Designing a minibinder against a Rhodospirillaceae HPt domain

A helical tyrosine, surrounded by hydrophobic side chains and small glycines, marks this site on an HPt domain-containing protein from a Rhodospirillaceae bacterium. Nothing here is measured: the structures and all effects on binding are computed.

Target: MASEPGPAIDLDHLGIYTQGNRDLELELLTMFLPNAQGYVDAMAEQAEVVHDSEAWWMSAHSLKGVSLGVGAGQLAELAEAAELLRDGAAHRRQEQIAALRSALERVRRFVAELG

Starting 94-residue binder: SNAEIAKYLAEVFLKAKEGEDPEEAAEELKEYLEENGIEGIEEDKLKEAANIVNIGTGPRFRKLLLKVLSNALESYGFSEEFIEEFKKEFEKYL

Modelled complex:
Amino acid sequence: MASEPGPAIDLDHLGIYTQGNRDLELELLTMFLPNAQGYVDAMAEQAEVVHDSEAWWMSAHSLKGVSLGVGAGQLAELAEAAELLRDGAAHRRQEQIAALRSALERVRRFVAELG
Amino acid sequence: SNAEIAKYLAEVFLKAKEGEDPEEAAEELKEYLEENGIEGIEEDKLKEAANIVNIGTGPRFRKLLLKVLSNALESYGFSEEFIEEFKKEFEKYL
Repeated sequence: MASEPGPAIDLDHLGIYTQGNRDLELELLTMFLPNAQGYVDAMAEQAEVVHDSEAWWMSAHSLKGVSLGVGAGQLAELAEAAELLRDGAAHRRQEQIAALRSALERVRRFVAELG
Repeated sequence: SNAEIAKYLAEVFLKAKEGEDPEEAAEELKEYLEENGIEGIEEDKLKEAANIVNIGTGPRFRKLLLKVLSNALESYGFSEEFIEEFKKEFEKYL
């Protein structure tokens, strides 16, 4: 019930796929980061189009999926919240983009410290 | 047979990457596995595996994907023989 964000990446979750191998962790995460950034950038462009809510939802849904895949729990939660904003006010969607960018920067710093 | 099941598993993950919704792919895979007597794998685990296929693109990612999905199968309790059949089928598409 605490509101603190979890770790940027849940390495125990990622261990299902990497078995703790640091090189595999870095390979997955360095491919994840530009992909996730692309979804956030697309959502930022789409946040100004009131009637293109399907594109917004699809980008948010994709971001949620890849975030769950690598164990980026905060990003996944924020992406899920973004899905719910598909028909929301533009300022709400822009606030969500700022939150997503902050969470993505947390992951980027985590990956930089890991390598 | 394990070879047929391993082939289907590899094809489902590759189809998910080709634009199929990962959640739908996981549901189909779970039903297939249960019909073939493989139970005890939670649908959420299959969804997570299906989601990981979309993290990247390109042939370097496909080689990485083969390795990480094989590790996941090991973690889920699949036999080494099953995992080797999975690798053989997946490698046809690298």

That tyrosine is Tyr17, and the binder's helices 3 and 4 both touch it. Mutations always refer to the binder, and each variant is compared with the baseline, the best design so far.

1. For E23L with L64K, the predicted verdict is a severely impaired binder. Binder Leu64 rests on the target's Glu27, Leu28 and Met31. Lysine forms a salt bridge with Glu27 and shifts onto target Leu24, leaving Leu28 and Met31. Position 23 only grazes target His61 either way, so the lost hydrophobic packing is the likelier cause.

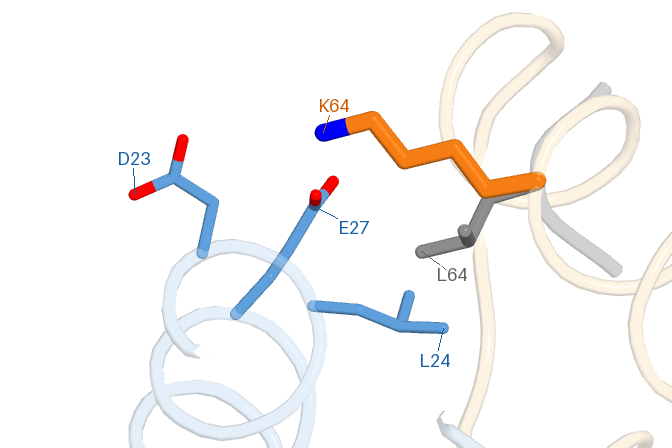
L64K near target Asp23, Leu24 and Glu27, with the old binder overlaid on the new pose (old side chain gray, new orange, target residues blue). Each close-up shows one of several predicted models, with close polar atoms joined by dashes; some don't hold up in repeat predictions, and the text doesn't count them.

2. With F61Y and L64D, the target is expected to find a looser partner. Binder Tyr61 keeps phenylalanine's contact with target Met31 and adds Leu28. Binder Asp64, however, leaves both for target Leu24 and brings its negative charge close to Glu27, which probably repels it.

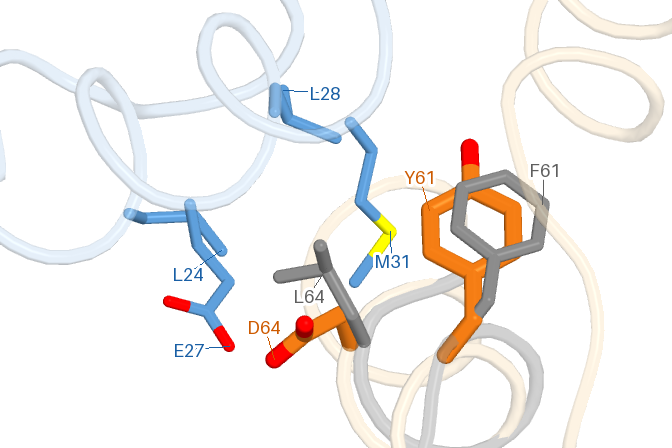
L64D and F61Y with target Leu24, Glu27, Leu28 and Met31.

3. K45D makes no real difference to predicted binding. Binder Lys45 has no stable contact, and aspartate only brushes target Tyr17, so this peripheral position seems to tolerate charge reversal. The starting design remains the baseline.

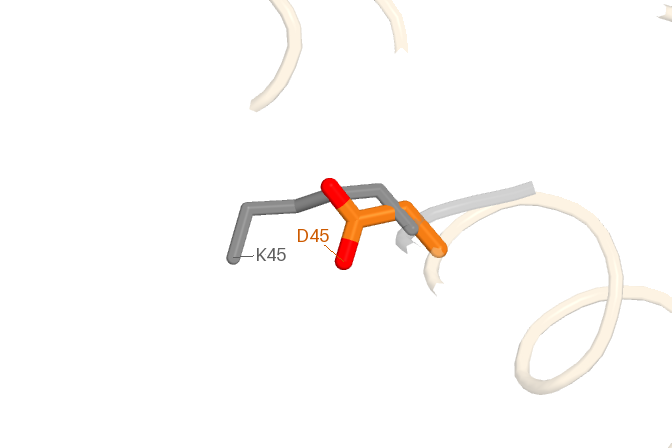
K45D, with no target residue close enough to draw.

4. I'd call I52E with E74P a heavy loser for predicted binding. No reliable pose emerges. Binder Ile52 had packed against target Tyr17, and binder Glu74 had hydrogen-bonded to target Gln19. Burying a carboxylate could be responsible, as could putting proline in a helix.

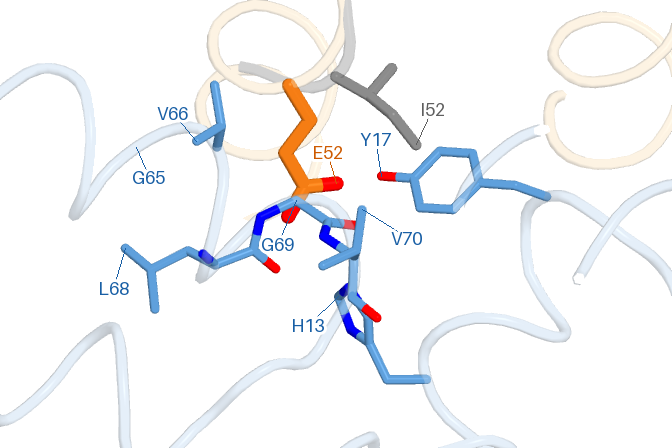
I52E overlaid on the earlier pose, among target His13, Tyr17, Gly65, Val66, Leu68, Gly69 and Val70.

5. The A49S, L64E variant is modelled as a badly impaired binder. Binder Ser49 keeps alanine's backbone hydrogen bond to target Tyr17. Binder Glu64 loses the target's Leu28 and Met31 and sits against the like-charged Glu27, a plausible double penalty. Binder Ala72 and Tyr76 also lose hold of target Ile16.

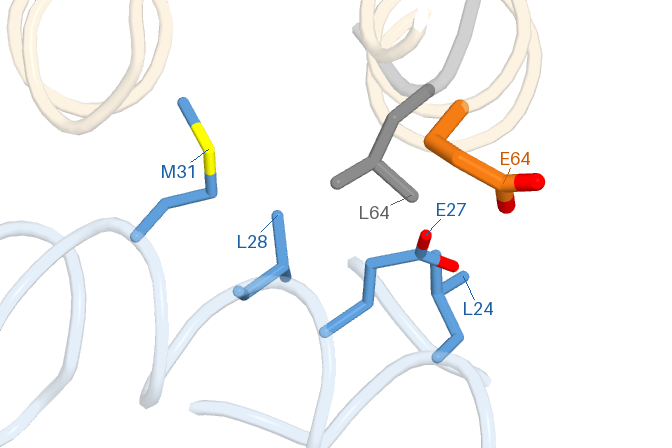
L64E with target Leu24, Glu27, Leu28 and Met31.

6. Engineer in L64H and A72L, and the target should, by prediction, find a much looser partner. Binder His64 touches target Leu24 and Glu27 but no longer Leu28 or Met31. Binder Leu72 still packs on target Tyr17, but alanine's backbone hydrogen bond with Ile16 disappears, perhaps because the larger side chain holds the backbones apart.

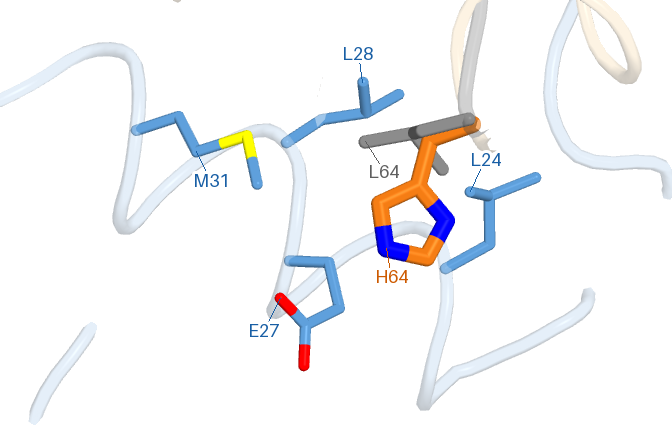
L64H with target Leu24, Glu27, Leu28 and Met31.

7. Take N51E with N71W: the pair greatly hurts predicted binding. The complex cannot be placed with confidence. Binder Asn51 had lain against target Gly65, while binder Asn71 had hydrogen-bonded to the backbone of target Tyr17. Tryptophan cannot readily mimic that small amide, though either mutation could be at fault.

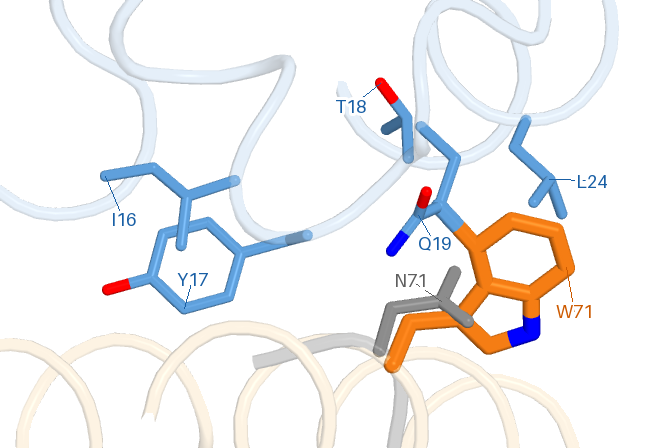
N71W with target Ile16, Tyr17, Thr18, Gln19 and Leu24.

8. I'd call N51G a winner for predicted binding. Where asparagine pressed on target Gly65, glycine just skims Gly65, Val66 and Gly69. Binder Asn54 loses its backbone hydrogen bond to target Asn35, but binder Asp21 gains a hydrogen bond to target His61, and binder Glu23 packs on His61 and forms a salt bridge with target Lys64. Removing the side chain probably lets the binder settle closer. This becomes the baseline.

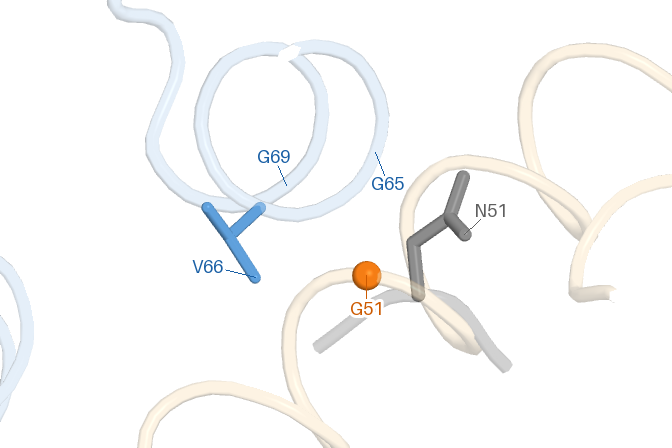
N51G opposite target Gly65, Val66 and Gly69.

9. For I52K, the computed verdict is a severely impaired binder. In the baseline, binder Ile52 packs against target Tyr17, Gly69 and Val70; with lysine there is no trustworthy pose. This lone mutation suggests that the nonpolar pocket cannot accommodate a charge.

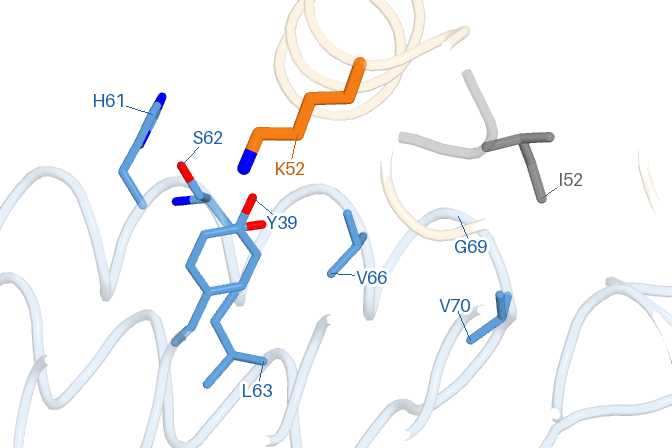
I52K overlaid on the earlier pose, with target Tyr39, His61, Ser62, Leu63, Val66, Gly69 and Val70.

10. With G40Q and V68L, the target is expected to find a tighter partner. Binder position 40, in a loop, makes no lasting contact either way. Binder Leu68 touches target Tyr17 and Leu28 as valine did, perhaps filling the space better, though the two mutations are not separated. Binder Lys45 now reaches target Ile16 and binder Asn71 adds a backbone hydrogen bond to target Gln19, while packing on target Val70 and His61 is lost. Both mutations join the baseline.

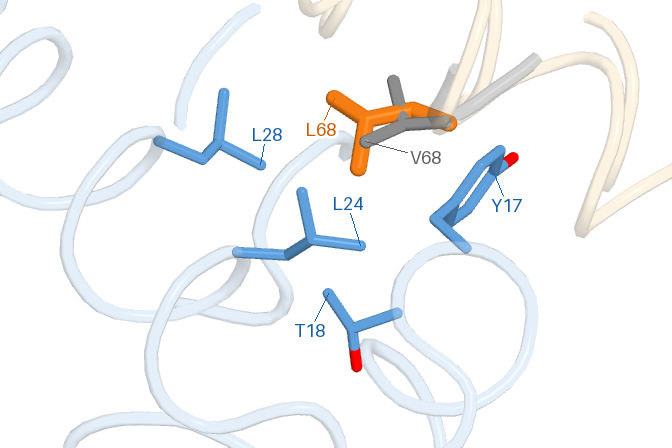
V68L with target Tyr17, Thr18, Leu24 and Leu28.

11. Now I52A with L64I: together they greatly hurt predicted binding. Binder Ala52 loses isoleucine's packing on target Tyr17 and only grazes Gly65 and Gly69. Binder Ile64 keeps target Glu27 and Met31 but loses Leu28. Both remain nonpolar, so size and shape apparently matter too.

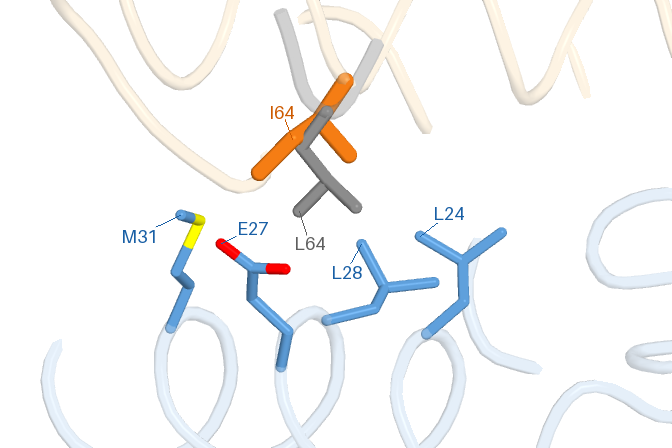
L64I with target Leu24, Glu27, Leu28 and Met31.

12. I'd call G51N with L68V a loser for predicted binding. Both restore starting residues: binder Asn51 presses on target Gly65 again, and binder Val68 keeps target Tyr17 but loses Leu28. Binder Gln40 is still present, so it cannot sustain the gains alone.

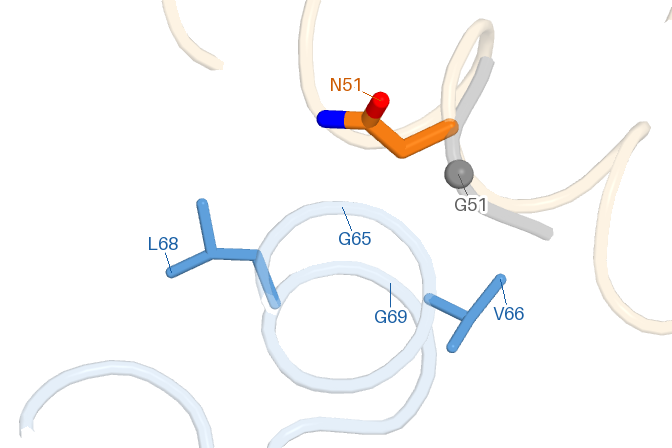
G51N opposite target Gly65, Val66, Leu68 and Gly69.

13. The E48D, F61L variant is modelled as an impaired binder. Binder Glu48 hydrogen-bonds to target His13 and packs on it and the target's Leu68. Aspartate, one carbon shorter, keeps only the His13 packing. Binder Leu61 still touches target Met31, so the lost reach is the more visible explanation.

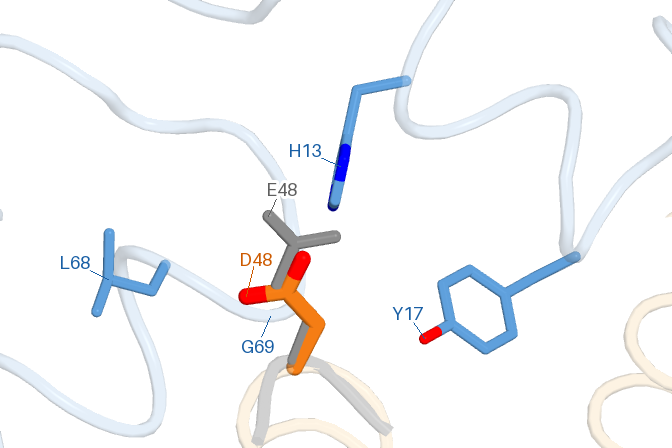
E48D with target His13, Tyr17, Leu68 and Gly69.

14. Introduce I55V and L68F, and the target is predicted to find a looser partner. Binder Val55 retains isoleucine's contacts with target Leu28, Met31, Phe32, Val66 and Asn35. Binder Phe68 adds target Leu24, but binder Ala49 stops packing on target Tyr17 and binder Leu64 leaves Leu28. The ring may crowd its neighbours, or valine may underfill its pocket.

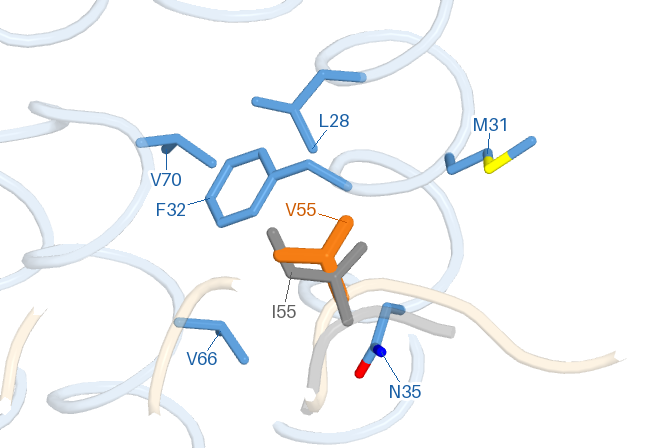
I55V with target Leu28, Met31, Phe32, Asn35, Val66 and Val70.

15. R60K with I83V leaves predicted binding essentially unchanged. Both are conservative swaps, and neither position has a persistent target contact before or after. The baseline stays.

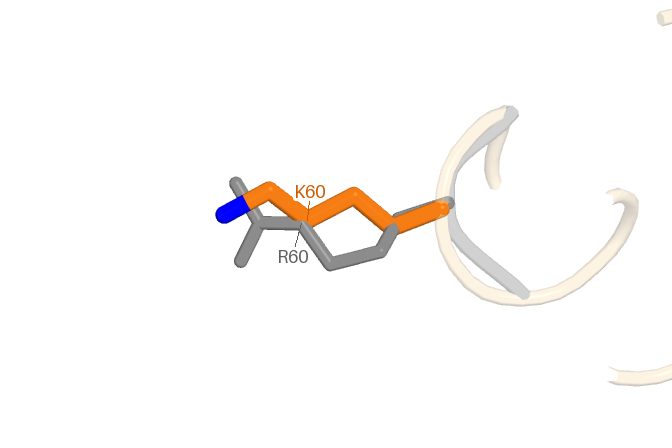
R60K, with no target residue close enough to draw.

16. I'd call N54I with F61L a heavy loser for predicted binding. Binder Asn54 only brushes target Asn35 and Val66, whereas isoleucine packs on Val66. Binder Leu61 keeps target Met31. Packing slips elsewhere, at target Tyr17 and Leu28, but the contacts do not explain so large a drop.

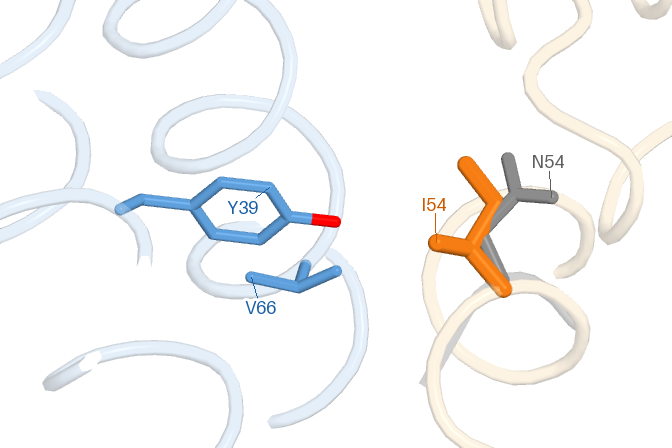
N54I with target Tyr39 and Val66.

17. For L68W with S75Q, the computed verdict is an impaired binder. Binder Trp68 extends to target Leu24 and Glu27, yet binder Ala49 and Leu64 lose the same packing as with phenylalanine, again suggesting crowding. Binder Gln75 still touches target Ile16 but lacks serine's hydrogen bond to its backbone, which may also contribute.

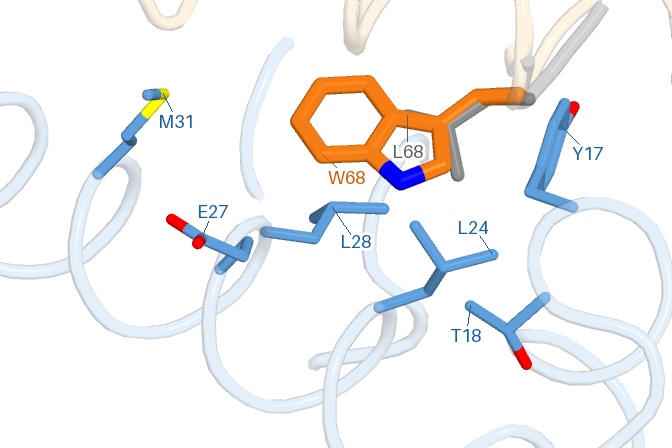
L68W with target Tyr17, Thr18, Leu24, Glu27, Leu28 and Met31.

The best design is variant 10, carrying G40Q, N51G and V68L. Its interface is confidently modelled, and its predicted binding is far better than the starting design's.

Final sequence: SNAEIAKYLAEVFLKAKEGEDPEEAAEELKEYLEENGIEQIEEDKLKEAAGIVNIGTGPRFRKLLLKLLSNALESYGFSEEFIEEFKKEFEKYL

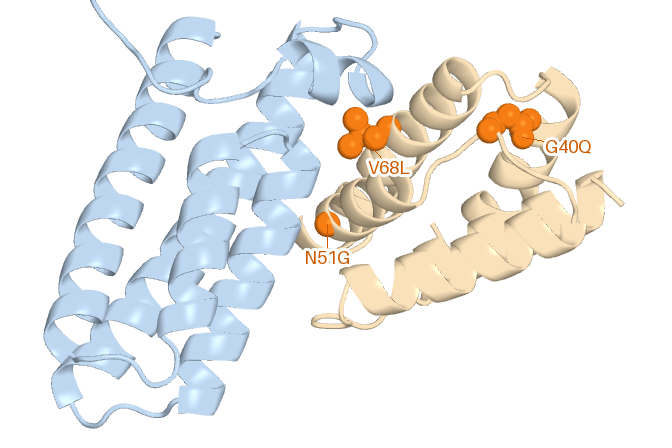
The final complex, target pale blue and binder pale orange, with side chains that differ from the start as orange spheres.

The predictions favor a well-fitted aliphatic core: binder Ile52 against target Tyr17, Ile55 among target Leu28, Met31, Phe32 and Val66, Leu64 over target Leu28 and Met31, and Leu68 between target Tyr17 and Leu28. They favor glycine at binder position 51, facing the target's glycine-bearing helix. At the rim, they support keeping binder Glu48 for target His13, Asp21 and Glu23 for target His61 and Lys64, and compact Asn71, Ala72 and Ser75 for the target backbone from Ile16 to Gln19.

They disfavor charge or shrinkage at binder position 52, polar or beta-branched replacements at 64, aromatic bulk at 68, and replacing Phe61 with leucine. Apart from N51G and I52K, these preferences rest on paired mutations or on contacts alone, so they are less certain.